Client: The target is a phosphate transport regulator from Bacteroidota: MILQKLKSWILPKEINFFNALVQQSLQTQYIIEALGNFYVGNTPKNQDALLGLIAGAKKSYSANLKELNATFITPIDKEAISREHNQLYWVTLSVKHLMVEIDTYQIYNLIEYSKLFDLLQQQMEQLTEGFKKLEAKQYEDVLKNIDQIIHLGNDLIKAYANALALLFKEQDMPHVLMHKEILSQLKEISKRIHICANLLEDIIFKIN

The starting nanobody, numbered sequentially along its chain, is: EVQLVESGGGLVQAGGSLRLSCVASGIGANVDGMAWYRQPPGNERDWVATIIVKFKYYADSVKGRFTVSRDNAKNTLYLQMNSLEPEDTATYYCWDIKKNIWGQGTLVTVSS

Folding the sequences together gives this model.
């Protein structure tokens, strides 16, 4: 107990870097939760709240990279940690890109795509749990979260394809094209989460 | 099931201060990711502030005047409102982001 306090006092940076990944993943998770609740749920439309969360995630990403660059000792090479932060931020950016399209097309009710939003929320929850287990040194359990993210991503691809097939039966071509772009952005968010999972797997293998 | 109950609203003069509370109760209750919204009379709910773990976010209209905080031991979310203005008059609601649950609201009236 006393030795553990001394170790945390002297060598806090290893735990701090994995905790930083957990914290950025939590921010990203709440962005994905808010996105679904904003456009599928009955939450009042207030894009400022979601844009505020996105701006906060950008600040955290920048601060995390600055901290990483200033540190002498890291648990694994800095590039592996840096890439993970970068790809978590790309999930946030892909949400922002979707919001731009939703606002530009004025298609604010997306309840017909609720399954895609639910799958994104589940993928992101699994990713955050994976980072928490990484911080807790539960490396074999992280691989279970990664497998779940991949499986949920495959389910999202199927839901995307089904939604697109139904969309192509409609005759209003501007409507079809706008919704196709929105569906494509939802798939892009899932792809970014999958990339984060692949990078998490690489981190696990580098730790041995 | 989780329930959210706001309290602390009332009548206050412009320039005054007020502290709102939101208590989360029930199995699985926590205040890990919470937001404050307000509904001015005759208008839609507007976002006020968000707290996610250690991160705090504010609408431009309340930055520097309002502070969101929480007490995890009491499952309670707070909104400290300083330098109140008549346009802050609204019913204030707390919202659990993950569970998508709202409280019933507490009325704040700011008189000139």

Consultant: All structures and outcomes here are computed, with each design scored at its predicted interface; nothing is measured.

Client: What does D32E/F55N do to the nanobody in the first round?

Consultant: It ranks lower than the start. The binder's position 32, in CDR1, only grazes the target's Tyr30 as either Asp or Glu. In CDR2, Phe55 rests against the target's Gln27, whereas Asn55 lies against Gln23. Losing the ring's broad surface may be the cost, but the two swaps can't be separated.

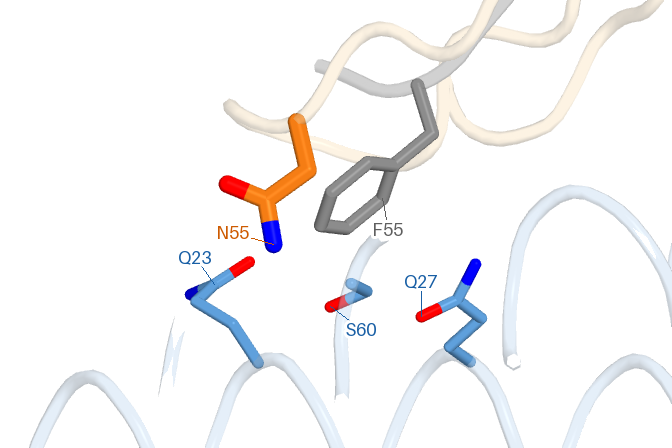
F55N beside the target's Gln23, Gln27 and Ser60, with the old side chain gray, the new one orange and target residues blue. Throughout, dashed lines are the polar contacts of just the one model drawn; the description keeps to bonds found in a majority of the models.

Client: How about G33S/Y57L?

Consultant: Predicted affinity is much lower, and the model finds no reliable placement for the binder. Its Gly33, in CDR1, only brushes the target's Tyr30, but Tyr57 in CDR2 hydrogen-bonds to Gln27 and covers the target's Gly52, Leu53 and Gly56. Helical glycines leave a flat surface that suits a ring. Leucine has neither ring nor hydroxyl, though Ser33 may share the blame.

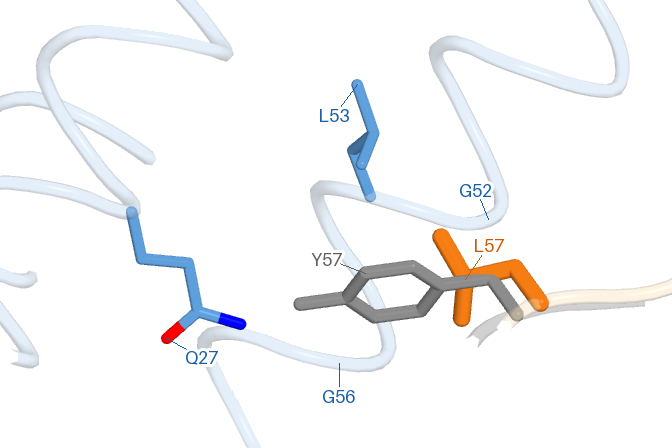
Y57L with the target's Gln27, Gly52, Leu53 and Gly56.

Client: And G33L/Y57G, at the same positions?

Consultant: That is far inferior by the score, again with no dependable pose. Glycine removes the side chain behind Tyr57's contacts, while leucine adds bulk close to the target's Tyr30. Either could be responsible.

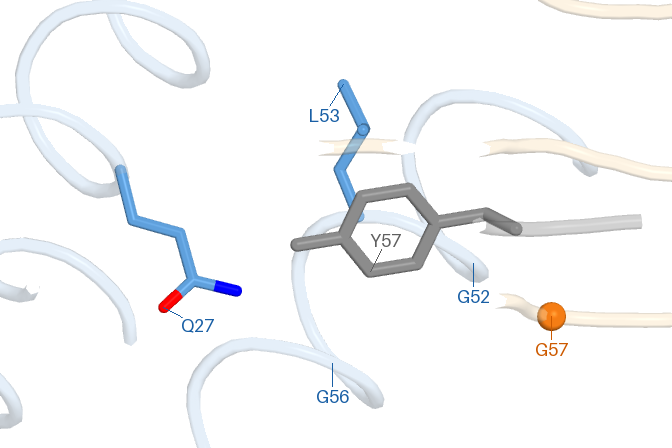
Y57G with the target's Gln27, Gly52, Leu53 and Gly56.

Client: What happens with K54L?

Consultant: The design ranks lower. The binder's Lys54, in CDR2, makes glancing contact with the target's Gln23, and Leu54 has no consistent contact. So small a loss explains little, though a position this peripheral may favor a charged, water-friendly side chain.

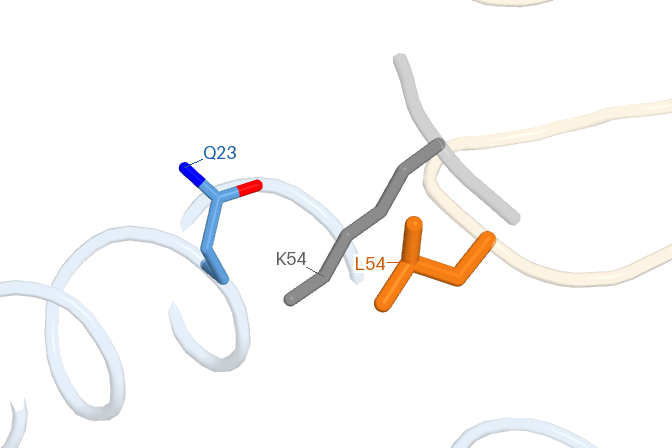
K54L near the target's Gln23.

Client: What about I97Y, in CDR3?

Consultant: This single swap makes predicted affinity far lower and leaves the pose uncertain. The binder's Ile97 nestles against the target's Tyr30 and Ala34, and its backbone hydrogen-bonds to Asn37. I infer a close fit that can't accommodate a tyrosine ring.

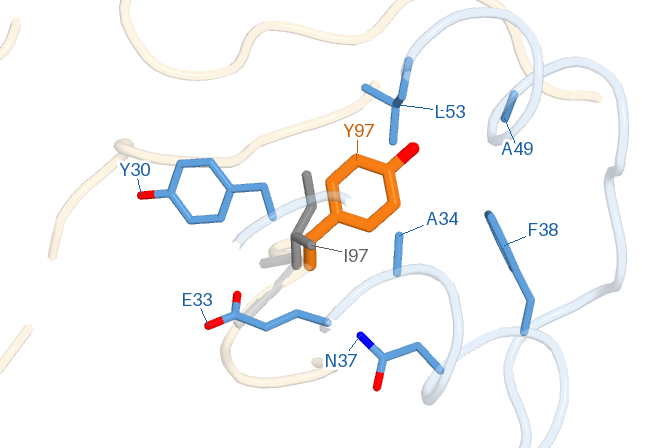
I97Y among the target's Tyr30, Glu33, Ala34, Asn37, Phe38, Ala49 and Leu53.

Client: How does I97T/N100Y fare?

Consultant: It ranks far below the running best, with no trustworthy pose. Threonine is branched like isoleucine, but smaller and polar, so it probably fills the space by the target's Tyr30 and Ala34 poorly. Further along CDR3, a large ring replaces the binder's Asn100, which sits against the target's Asn37, and that could also hurt.

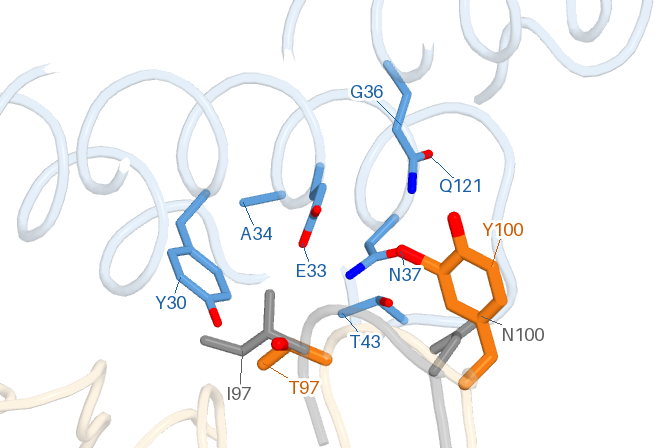
I97T/N100Y with the target's Tyr30, Glu33, Ala34, Gly36, Asn37, Thr43 and Gln121.

Client: And F55Y/I97R?

Consultant: By the score it is greatly inferior, and the binder can't be placed with confidence. Tyr55 keeps the kind of ring that meets the target's Gln27, whereas Arg97 brings a long, charged chain to a largely nonpolar spot. I suspect the arginine, given the other results at 97, but it isn't isolated.

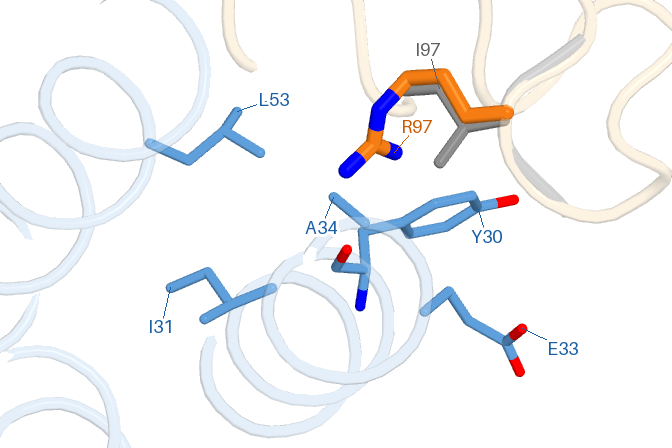
I97R laid onto the earlier design's pose, with the target's Tyr30, Ile31, Glu33, Ala34 and Leu53.

Client: What comes of I52V/N100I?

Consultant: Predicted affinity is lower. In the binder's CDR2, Val52 still meets the target's Tyr30 and Leu53, and Ile100 still meets Asn37, so the contacts don't explain it. Valine may fill its hydrophobic site less fully, or isoleucine may suit its polar neighbor poorly.

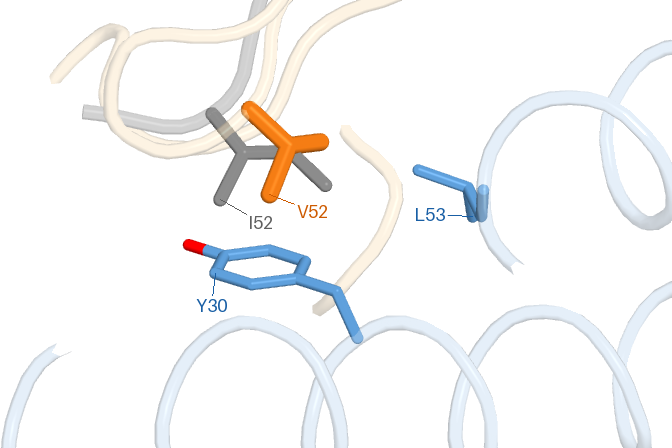
I52V against the target's Tyr30 and Leu53.

Client: Where does W95H/K98Y, both in CDR3, land?

Consultant: It ranks much lower, without a credible pose. The binder's Trp95 leans on the target's Asn37, and histidine offers less surface. Lys98 lies along the target's Glu33 and forms a salt bridge with Glu125. Neutral tyrosine can't replace that charge pairing, a plausible cause, though the swaps come together.

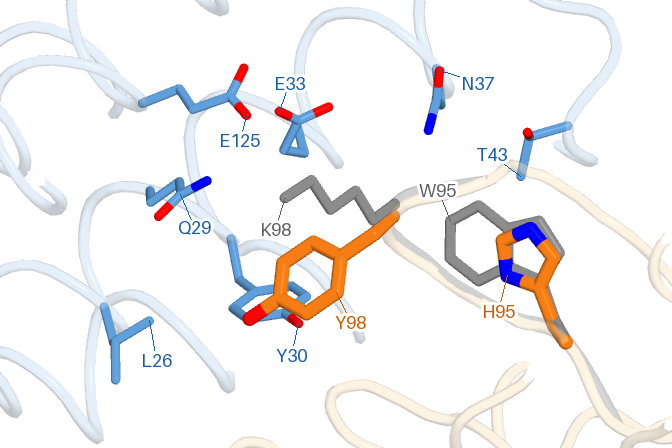
W95H/K98Y laid onto the earlier design's pose, with the target's Leu26, Gln29, Tyr30, Glu33, Asn37, Thr43 and Glu125.

Client: What does V53F do?

Consultant: It is inferior by the score. At this CDR2 position, valine and phenylalanine both touch the target's Leu26. The ring finds no new partner, suggesting that extra bulk here is a burden.

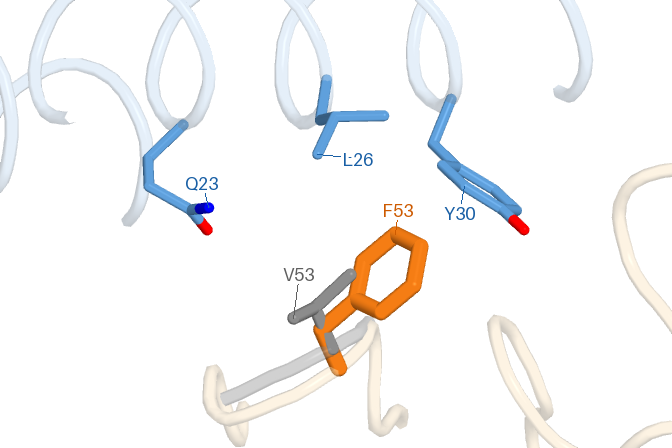
V53F near the target's Gln23, Leu26 and Tyr30.

Client: And N100T alone?

Consultant: It ranks higher and becomes the running best. Thr100 touches the target's Asn37 more lightly than asparagine does, while the binder's framework Tyr37 gains contact with Pro44 in a target loop. A compact polar residue may let the binder settle toward that loop, which would also fit the setbacks in the pairs containing Tyr100 or Ile100.

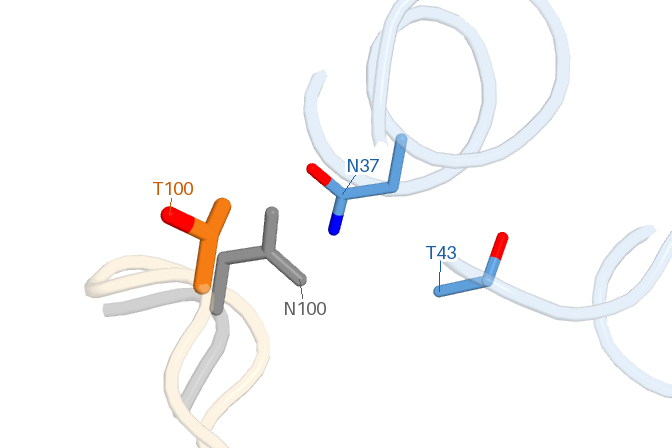
N100T with the target's Asn37 and Thr43.

Client: Keeping Thr100, what about V53A/W95H?

Consultant: The pair is superior by the score, so both swaps carry forward. In the previous running best, Val53 only skims the target's Gln23 and Leu26; Ala53 packs against Leu26. His95 has less contact with the target's Asn37 and Thr43 than Trp95, but the binder's Thr100 now rests on Asn37 and hydrogen-bonds to it, and framework Trp102 reaches Thr43. Smaller side chains may let their neighbors approach, though neither swap can take sole credit. His95 is evidently tolerable here, which casts more suspicion on K98Y earlier.

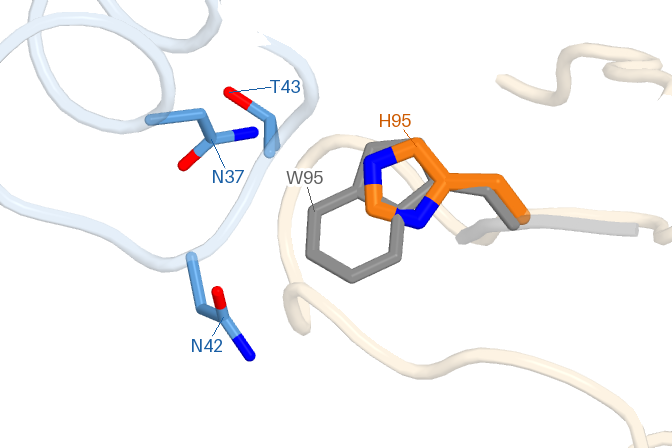
W95H with the target's Asn37, Asn42 and Thr43.

Client: How does G33F/F55L compare?

Consultant: Its predicted affinity is far below that of the running best, and no pose is convincing. In the running best, Gly33's backbone hydrogen-bonds to the target's Tyr30, and Phe55 spans Gln23 and Gln27. A ring at 33 may obstruct that close approach, and leucine lacks Phe55's flat face. Every replacement of Gly33 so far comes with another swap, so its role remains uncertain.

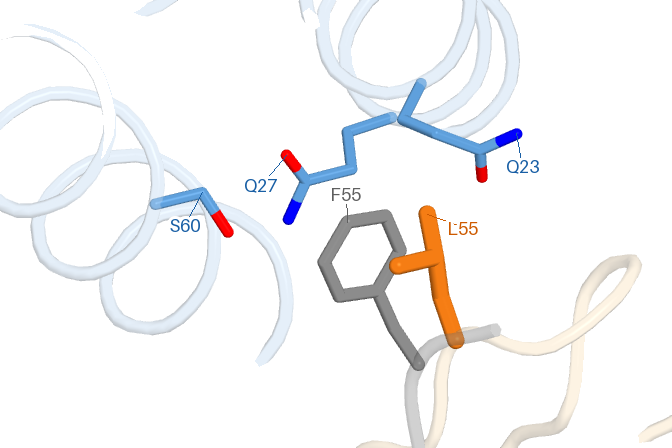
F55L beside the target's Gln23, Gln27 and Ser60.

Client: What about D32G?

Consultant: It ranks far lower. The binder's Asp32 and Gly32 both just brush the target's Tyr30, so the contacts don't account for the drop. Aspartate might help shape CDR1 in a way that flexible glycine, and perhaps the longer glutamate, cannot.

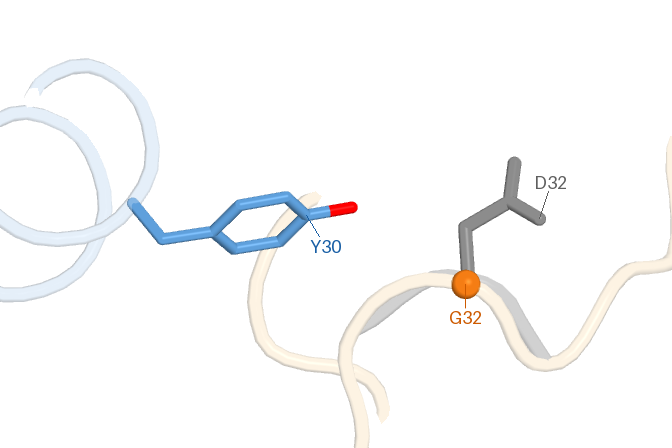
D32G near the target's Tyr30.

Client: And A53G/H95Y?

Consultant: Predicted affinity is higher, making this the running best. Where His95 makes only light contact, Tyr95 hydrogen-bonds to the target's Asn37 and Asn42 and packs against Thr43; its longer reach and hydroxyl seem suited to those amides. Gly53 all but lets go of the target's Leu26, which the binder's Ile52 picks up.

The binder's Thr100 trades its contacts with Asn37 for a hydrogen bond from its backbone to Asn42, and Trp102 bonds to Asn42's backbone. Gly33 loses its bond to the target's Tyr30. The new network around the target loop may outweigh these losses, but the two swaps share the result.

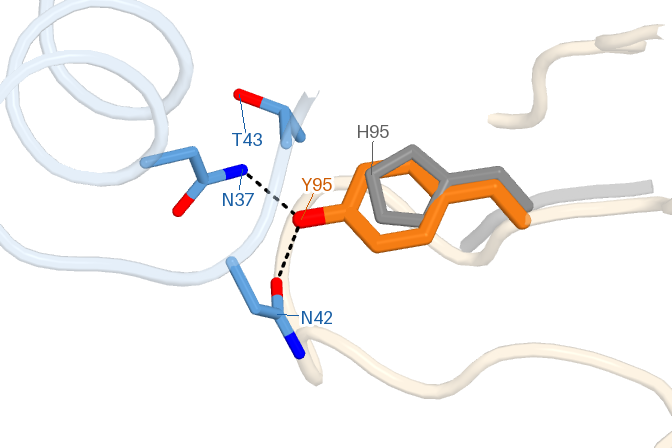
H95Y with the target's Asn37, Asn42 and Thr43.

Client: Which design is best overall?

Consultant: That one, carrying V53G/W95Y/N100T relative to the start. It ranks far higher than the starting nanobody, and its interface is predicted with confidence. Its sequence is: EVQLVESGGGLVQAGGSLRLSCVASGIGANVDGMAWYRQPPGNERDWVATIIGKFKYYADSVKGRFTVSRDNAKNTLYLQMNSLEPEDTATYYCYDIKKTIWGQGTLVTVSS

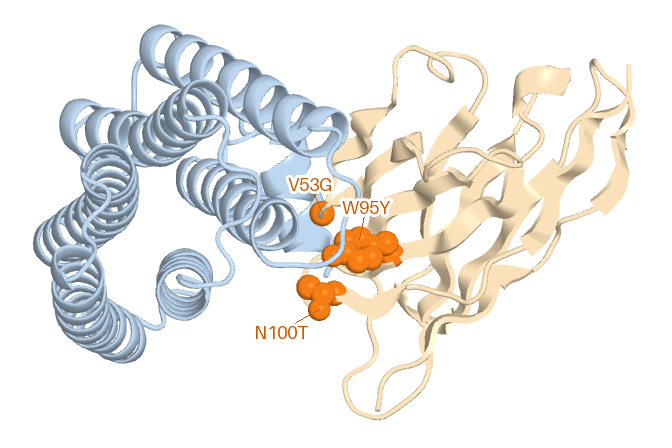
The whole final complex, with the target pale blue, the binder pale orange and side chains that differ from the start as orange spheres.

Client: What does this target want from a binder?

Consultant: On the target's helices, the predictions favor Ile97 against Tyr30, Ile52 across Leu26, Tyr30 and Leu53, and Tyr57 covering Gly52 and Leu53 while bonding to Gln27. They also favor Phe55 by the target's Gln23 and Gln27, and positive Lys98 facing Glu33 and Glu125. Of these binder positions, only 97 is tested by a single swap.

Around the target's Asn37 and its loop from Asn42 to Pro44, they favor a hydrogen-bonding ring at binder position 95 and a compact polar residue at 100. The framework contributes too: the binder's Tyr37, Arg45 and Trp102 meet Pro44, and Trp47 meets Asp48 and Ala49.

Elsewhere on the binder, the predictions favor a small residue at 53 and keeping Asp32, Lys54 and, more tentatively, Gly33. They argue against bulk at 53, a large or polar replacement at 97, and giving up either the ring at 57 or the charge at 98.